The target is a PPC domain-containing protein from Spirochaetota.

Target sequence: MSSTSRRRLNESSRRRSASNCSGSKRSRDHRKRVMGQTDMELFSGGTIKDIHIIQLARHELLLESIVSAIGDLKLSHAVVLGAVGSLRKLVYHQPVEEVGSVVREADCTIDEPMEILSLSGTVMNSVPHFHIVVSGANRLYGGHVKMGTEVLSIAEITVASLENLPLERRMGPYNQRKLFPYTSMA

Starting minibinder sequence: MAIDFDDDSERVNEFLRRIQRKMREARERGDREEFRRLARIQYALAYGDPDKRRAIMRELESAL

A model of the two together, with the target as the first chain:
Amino acid sequence: MSSTSRRRLNESSRRRSASNCSGSKRSRDHRKRVMGQTDMELFSGGTIKDIHIIQLARHELLLESIVSAIGDLKLSHAVVLGAVGSLRKLVYHQPVEEVGSVVREADCTIDEPMEILSLSGTVMNSVPHFHIVVSGANRLYGGHVKMGTEVLSIAEITVASLENLPLERRMGPYNQRKLFPYTSMA
Amino acid sequence: MAIDFDDDSERVNEFLRRIQRKMREARERGDREEFRRLARIQYALAYGDPDKRRAIMRELESAL
């Protein structure tokens, strides 16, 4: 039987160290907020550098290609200005349930010809975060587009590269994927 | 209630920083294949489901 897969309980589950505060000196001094305040965070700065048009051919992968193109230009930050084109496969997720403070997401895959109606989002330190809307045979689909999404015939994505915007995508509380500033002098 | 005490997020972020460093190095030396490989790992850490993230982190730990 496959019961032998009952491996040695990994030390990750043995995080027995009662004190996990070793490296978490990142002060949570935001904890005291004035009544009526929100947890909004504003990030300002950055400069638009160049406009880039990325034309993708049949079978090319949407997110993978955009990240690769930005990397080929020695860049890591960009904003999507728009996109047109067609897909044969859309991989995306969308929120389906809220449990406590955690939002659960479900992955969806659509395999049919689709027209790109909108693409928005950013590449922050080489992590793409895009939302898409497409027109399929009988309905629209949309959500957080993921790797594996594939061009049907052609796609044209216009992005603006960004400088001096030291933001990266990291995991925050409640399984959130948030923007955090980082220092470029390190 | 707005605070999540899940240790996985800090561990995920540690791996993300390591992967991003390697991606910068690959980009600077023009190693397109390595950059693409690392970009998929980075994306899976950032936006993969919890099971995929844990599997990737196990693999990365064993490579240490």

All structures and binding outcomes described here come from computational prediction, and none is a laboratory measurement.

## Mutant 1

The binder receives p.Asn13Arg, p.Leu16Phe and p.Arg36Gln. In its first helix, Asn13 lies against the target's Arg170 and Met171, hydrogen bonding to the Met171 backbone, and Leu16 grazes Arg169 and Arg170. In its second helix, Arg36 meets the target's Ser68.

Predicted affinity is lower, and the starting design remains the current lead. The binder docks differently: Gln36 hydrogen bonds to the target's Glu64, while Arg13 and Phe16 only brush the surface. Losing the Met171 backbone bond may contribute.

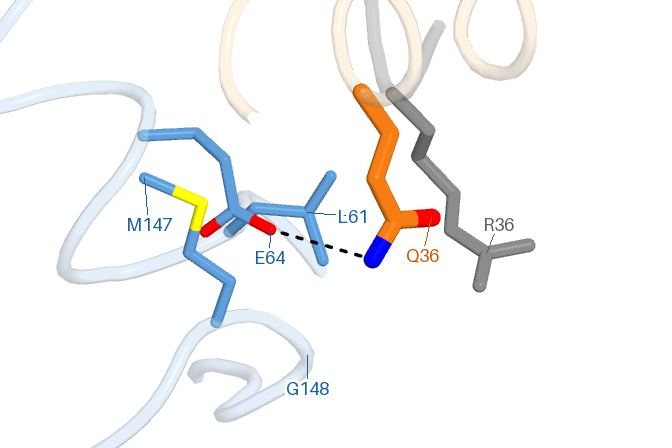
p.Arg36Gln near the target's Leu61 and Glu64, with the old binder laid onto the new pose (old side chain gray, new orange, target residues blue). Each close-up shows one of several predicted models, with close polar atoms joined by dashes; the description keeps to bonds found in a majority of the models.

## Mutant 2

The changes are p.Asp4Asn, p.Met23Arg and p.Arg27Gly. Binder Asp4 has no lasting contact, Met23 lightly touches the target's Ser126, and Arg27 rests against its Gly71 and Lys74.

The predicted effect is strongly negative, with no reliable placement of the binder. Glycine removes a contacting side chain and tends to destabilize helices, a plausible contribution.

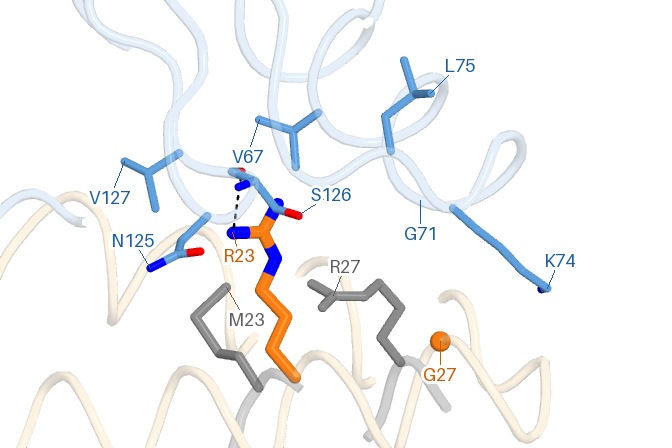
p.Arg27Gly and p.Met23Arg near the target's Gly71, Lys74 and Ser126.

## Mutant 3

This mutant combines p.Met1Ala, p.Asn13Ala and p.Gly30Gln. Binder Met1 is free of steady contacts, Asn13 bonds to the target's Met171 backbone, and the loop residue Gly30 skims its Lys74.

The mutant is far inferior by the score, and its position is uncertain. Alanine cannot supply the amide's hydrogen bond, although replacing a loop glycine could also strain the binder.

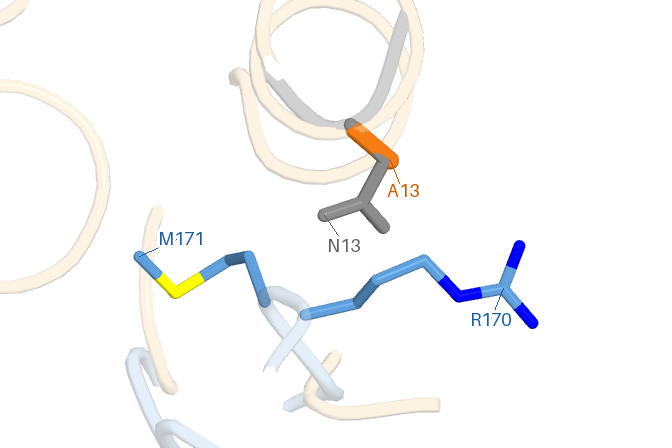
p.Asn13Ala laid onto the earlier pose, beside the target's Arg170 and Met171.

## Mutant 4

Here the binder carries p.Ala2Leu, p.Asn13Trp and p.Arg17Tyr. Ala2 has no regular partner, while Asn13 touches the target's Arg170 and Met171, and Arg17 sits near the like-charged Arg170.

These changes are expected to hurt greatly, and no dependable complex emerges. Any relief of charge repulsion may be outweighed by exchanging a small, backbone-bonding amide for a bulky ring.

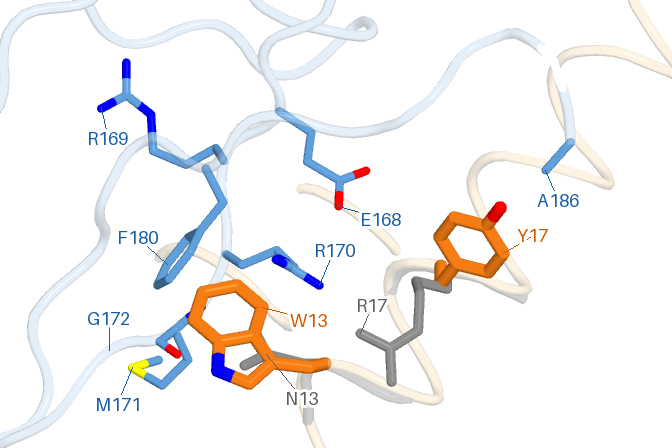
p.Asn13Trp and p.Arg17Tyr laid onto the earlier pose, near the target's Arg170 and Met171.

## Mutant 5

The next set is p.Ser9Thr, p.Glu28Arg and p.Tyr43Ala. Binder Ser9 touches the target's Met171, and the Glu28 backbone bonds to its Lys74. Tyr43, in the second helix, contacts the target's Leu63, Pro128, Lys146 and Met147 and hydrogen bonds to His144 and the Val145 backbone.

The modelled interface deteriorates sharply, leaving the docking unresolved. Alanine probably leaves the hydrophobic site at Leu63 and Pro128 unfilled, and Arg28 brings positive charge near the target's Lys74.

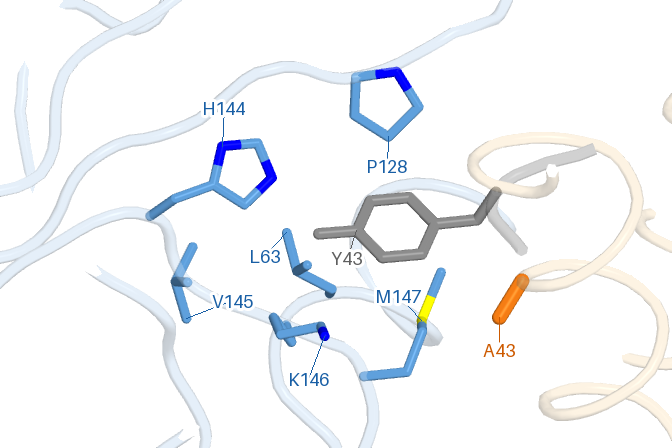
p.Tyr43Ala among the target's Leu63, Pro128, His144 and Met147.

## Mutant 6

The binder takes p.Asp4Val, p.Phe35Gln and p.Tyr43Leu. Asp4 is uninvolved, Phe35 covers Val67 and Gly71 on a target helix, and Tyr43 occupies the target's Leu63 and Pro128 site.

The predicted effect is negative. In a shifted pose, Leu43 still reaches the target's Leu63, Pro128 and Met147, without tyrosine's hydrogen bonds, while Val4 and Gln35 hold no steady contact. Polar glutamine seems a poor cover for the nonpolar patch beneath Phe35.

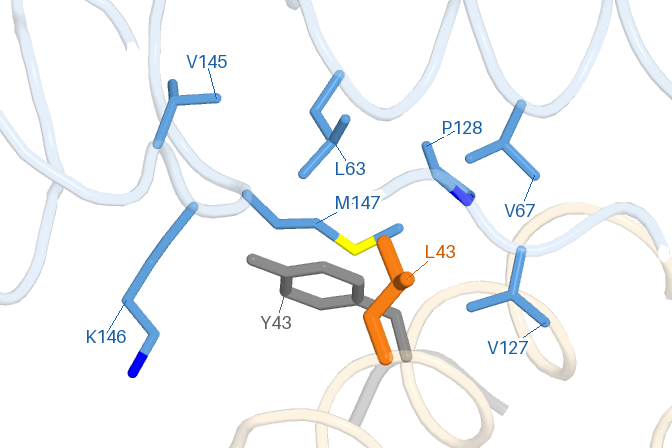
p.Tyr43Leu near the target's Leu63, Pro128 and Met147.

## Mutant 7

The changes are p.Asp7Glu, p.Ala39Val and p.Arg40Phe. Binder Asp7 has no consistent partner. Ala39 grazes the target's Val67 and Met147, and Arg40 also grazes Met147.

This mutant is inferior by the score. Phe40 settles against the target's Val67 and Ser68, and Val39 makes only light contacts. The binder shifts, parting its Phe35 from Val67 and its Arg27 from Gly71, so the new ring may displace more than it adds.

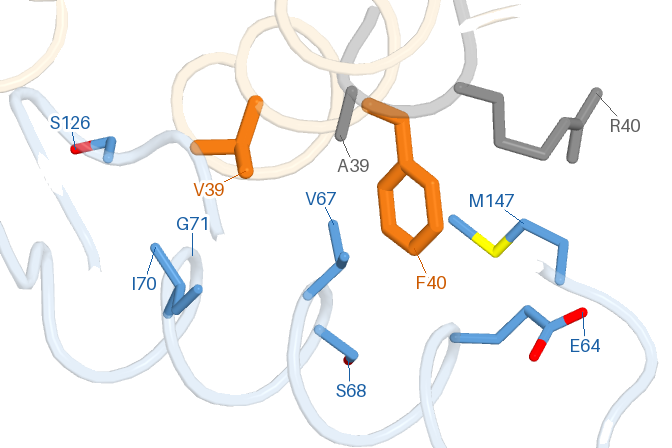
p.Arg40Phe and p.Ala39Val beside the target's Val67, Ser68 and Gly71.

## Mutant 8

This mutant introduces p.Phe5Pro, p.Arg24Asn and p.Tyr47Phe. Binder Phe5 and Arg24 make no sustained contact. Tyr47, at the end of the second helix, lies among the target's Val127, His129, His144 and Arg177 and hydrogen bonds to His129 and Arg169.

Predicted affinity is higher, and all three changes pass into the current lead. Phe47 keeps the ring contacts and adds packing against the target's Arg169, suggesting that the hydroxyl is dispensable. Binder Arg40 gains a salt bridge to the target's Glu64, and the Gly48 backbone bonds to its Arg177. Pro5 and Asn24 remain uninvolved, but indirect effects cannot be excluded.

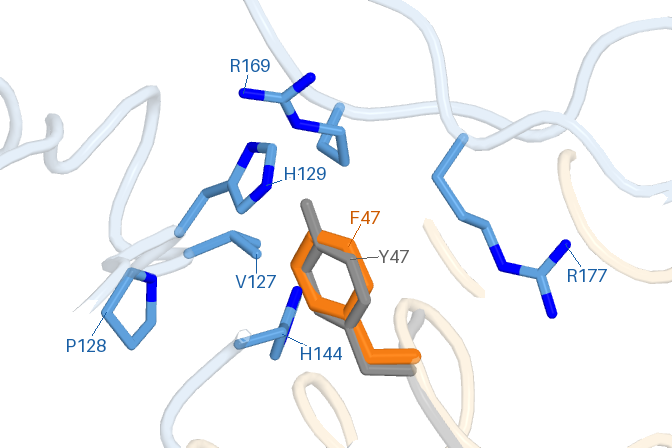
p.Tyr47Phe among the target's His129, His144, Arg169 and Arg177.

## Mutant 9

The current lead receives p.Arg32Trp, p.Tyr43Phe and p.Phe47Gln. Binder Arg32 forms a salt bridge with the target's Asp72, Tyr43 bonds to its His144 and Val145, and Phe47 fills the site lined by its histidines and arginines.

Predicted affinity is much lower, and the binder finds no convincing position. The salt bridge, a hydroxyl and the ring at position 47 all go at once, so their individual costs are unknown.

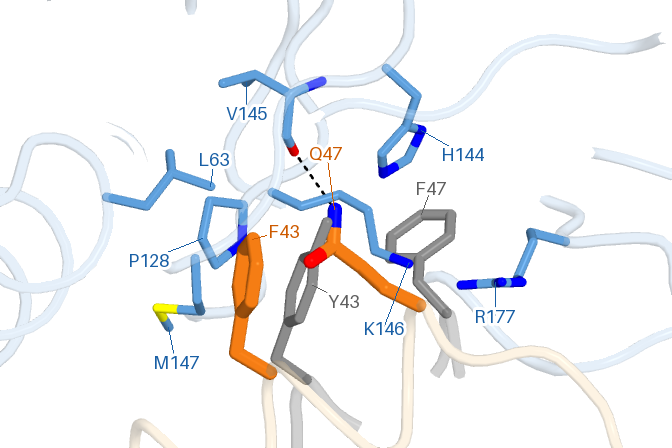
p.Phe47Gln and p.Tyr43Phe near the target's Pro128, His144 and Arg177.

## Mutant 10

Next come p.Arg27Asp, p.Arg36Thr and p.Phe47Asp. Binder Arg27 contacts the target's Gly71 and Lys74, Arg36 its Ser68, and Phe47 the site around its His129 and Arg177.

The changes are expected to hurt severely, and no trustworthy arrangement is found. Although aspartate complements the target's arginines in charge, it probably cannot replace the broad face of a ring.

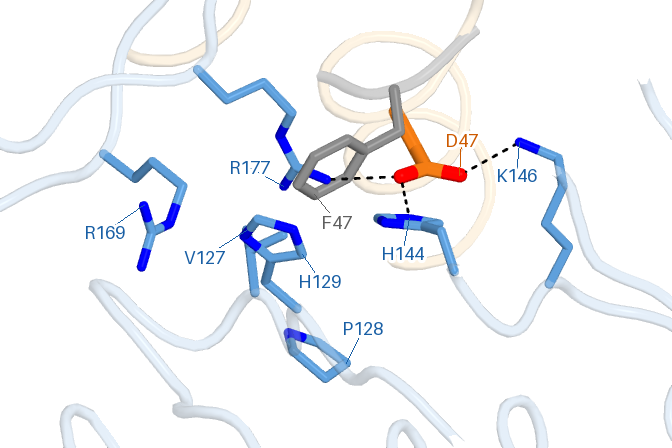
p.Phe47Asp beside the target's His129, His144, Arg169 and Arg177.

## Mutant 11

The changes are p.Gln20Leu, p.Gln42Leu and p.Ala46Glu. Binder Gln20 touches the target's Asn125 and Gln42 its Val127, while Ala46 just reaches Val127, Arg169 and Arg177.

The mutant is far inferior by the score. Both leucines keep the same partners, and Glu46 lies against the target's Arg169 without a salt bridge. The binder's Gly48 loses its bond to Arg177. Burying an unpaired charge may be costly, but the contacts do not fully explain so large a drop.

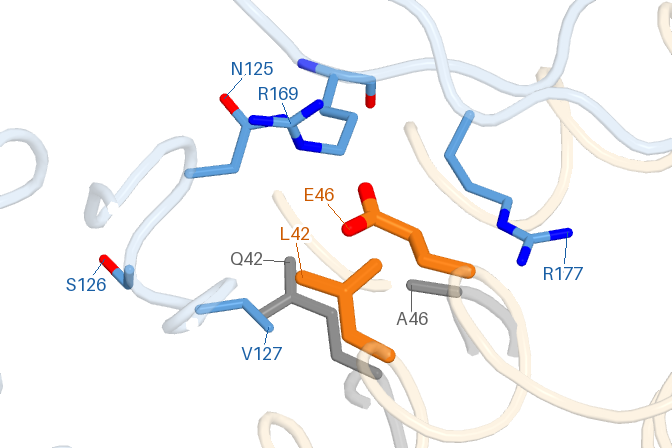
p.Ala46Glu and p.Gln42Leu near the target's Val127, Arg169 and Arg177.

## Mutant 12

This mutant carries p.Arg17Thr, p.Glu28Pro and p.Phe35Glu. Binder Arg17 is near the target's Arg170, the Glu28 backbone bonds to its Lys74, and Phe35 covers its Val67 and Gly71.

The modelled interface deteriorates greatly. Thr17 gains a hydrogen bond to the target's Arg170, but Pro28 loses contact, Glu35 scarcely reaches Gly71, and the binder's Arg40 loses its salt bridge. Proline may distort the helix, and glutamate, like glutamine, appears ill suited to the nonpolar patch.

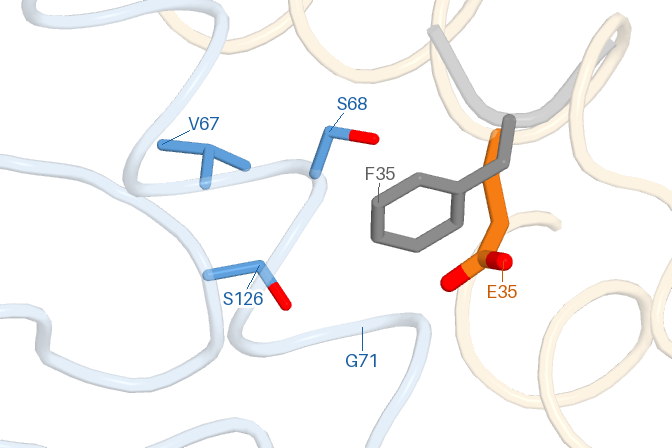
p.Phe35Glu beside the target's Val67 and Gly71.

## Mutant 13

Three changes fall in the second helix: p.Ala39Val, p.Tyr43Met and p.Ala46Ile. Binder Ala39 and Ala46 only skim the target, near its Val67 and Val127 respectively, while Tyr43 both fills the Leu63 and Pro128 site and hydrogen bonds there.

The modelled interface improves, and this mutant becomes the current lead. Val39 meets the target's Val67, Met43 its Leu63 and Pro128, and Ile46 its Val127, Arg169 and Arg177. The pose shifts, bringing binder Met23 and Arg27 against the target's Ser126. Better hydrophobic filling likely outweighs tyrosine's lost bonds. The gain belongs to the combination, since Val39 also appears in the inferior mutant 7.

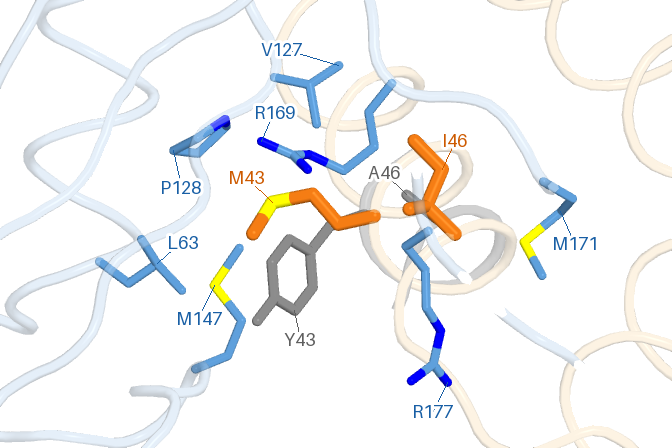
p.Tyr43Met and p.Ala46Ile near the target's Leu63, Val127, Pro128 and Arg169.

## Mutant 14

The current lead takes p.Leu16Ile, p.Phe35Tyr and p.Phe47Tyr. Binder Leu16 now rests on the target's Arg170, Phe35 on its Ile70, Gly71 and Ser126, and Phe47 among its histidines and arginines.

The predicted effect is negative. Ile16 keeps its partner, and Tyr35 and Tyr47 add hydrogen bonds to the target's Ser126 and Arg169 respectively. The contacts offer no clear explanation, though these bonds may not repay the cost of removing water from the hydroxyls.

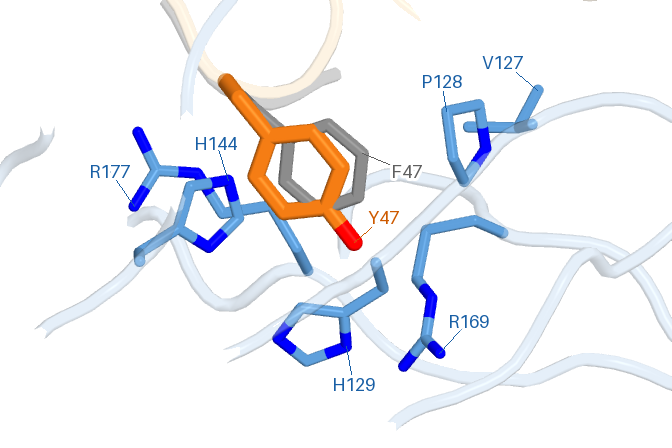
p.Phe47Tyr among the target's His129, His144, Arg169 and Arg177.

## Mutant 15

The changes are p.Asn13Met, p.Arg32Asn and p.Ile46Trp. Binder Asn13 bonds to the target's Met171 backbone, Arg32 pairs with its Asp72, and Ile46 contacts its Val127, Arg169 and Arg177.

Predicted affinity is lower. Met13 retains packing without the bond, and Asn32 reduces the salt bridge to a hydrogen bond. Trp46 leaves the target's Val127 and extends toward Arg170 and Met171, while binder Leu16 loses Arg170. The wider contact apparently fails to offset these losses.

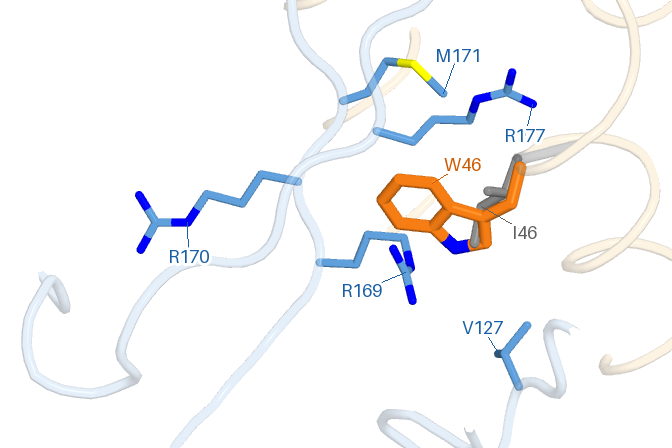
p.Ile46Trp near the target's Val127, Arg169, Arg170 and Met171.

## Mutant 16

This mutant combines p.Leu16Asn, p.Phe47Ala and p.Gly48Lys. Binder Leu16 touches the target's Arg170, Phe47 sits by its His129 and His144, and the backbones of Phe47 and Gly48 bond to its Arg177.

The predicted effect is strongly negative. As the binder shifts, Asn16 bonds to the target's Arg169 backbone and Lys48 reaches its Val103 and Glu105, but Ala47 leaves the ring's site. Emptying that site and losing both Arg177 bonds probably matter most.

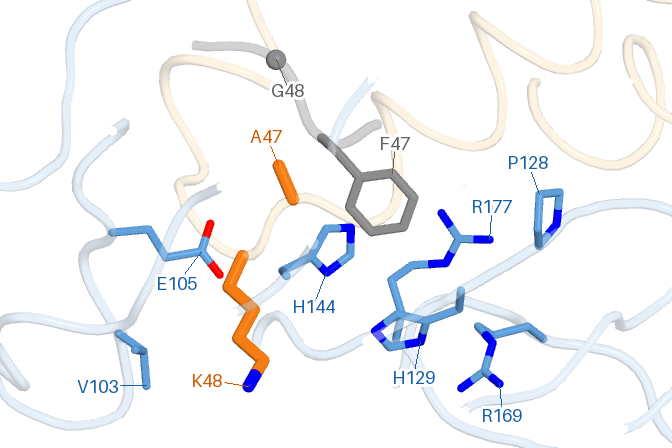
p.Phe47Ala and p.Gly48Lys with the target's Val103, Glu105, His129 and Arg177.

## Mutant 17

The binder receives p.Asn13Val, p.Arg17Tyr and p.Arg53Gln. Asn13 bonds to the target's Met171 backbone, and Arg17 is near its Arg170. Arg53, in the third helix, touches the target's Met171 and bonds to Asn175, close to the like-charged Arg177.

The mutant is far inferior by the score and cannot be placed with confidence. Removing two possible repulsions does not compensate, perhaps because two contacts around the target's Met171 are disturbed together.

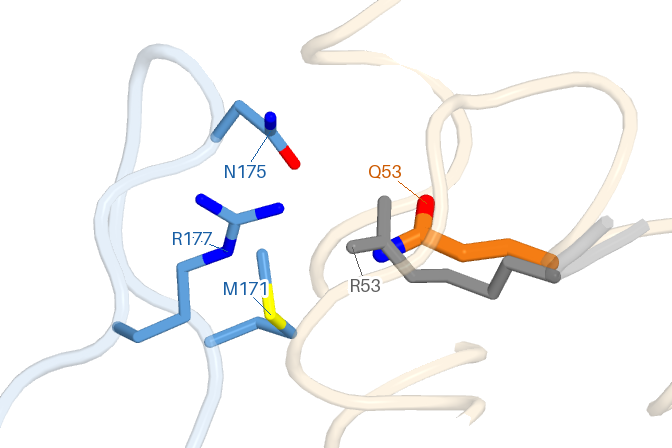
p.Arg53Gln laid onto the earlier pose, near the target's Met171, Asn175 and Arg177.

## What the predictions favor

The best design is mutant 13, which carries p.Phe5Pro, p.Arg24Asn, p.Ala39Val, p.Tyr43Met, p.Ala46Ile and p.Tyr47Phe. It is far superior to the starting design by the score, and its interface is modelled with confidence.

Final sequence: MAIDPDDDSERVNEFLRRIQRKMNEARERGDREEFRRLVRIQMALIFGDPDKRRAIMRELESAL

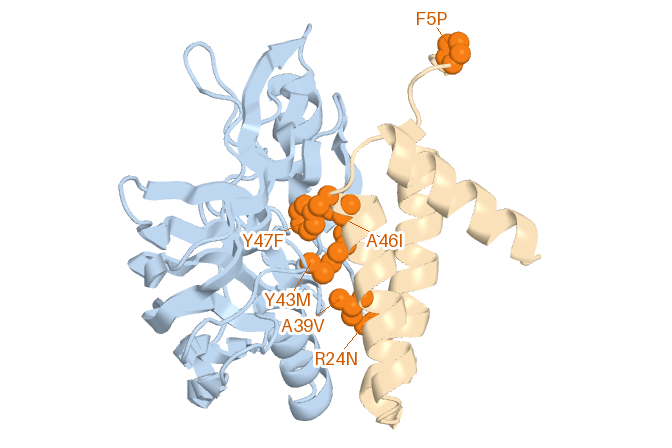
The final complex, with the target pale blue, the binder pale orange and side chains that differ from the start as orange spheres.

Because the changes come in groups, the preferences at each position are inferences. The predictions favor a largely hydrophobic face on the binder's second helix: phenylalanine at 35 over the target's Ile70 and Gly71, valine at 39 against Val67, methionine at 43 by Leu63 and Pro128, and isoleucine at 46 against Val127. Position 47 appears to need an aromatic ring, preferably phenylalanine, among the target's His129, His144, Arg169 and Arg177.

Around this core, the predictions favor retaining particular polar contacts. Binder Asn13 bonds to the target's Met171 backbone, and every mutant replacing it is inferior. Binder Arg27, Arg32 and Arg53 engage the target's Ser126, Asp72 and Asn175 respectively, while the Gly48 backbone bonds to its Arg177.

The predictions argue against polar replacements at binder position 35, small or nonaromatic residues at 47, alanine at 43, glutamate or tryptophan at 46, and glycine or proline at 27 and 28 respectively. Adding hydrogen bonds or removing like charges does not by itself ensure higher predicted affinity; this target appears to reward close nonpolar fit with its existing polar anchors kept in place.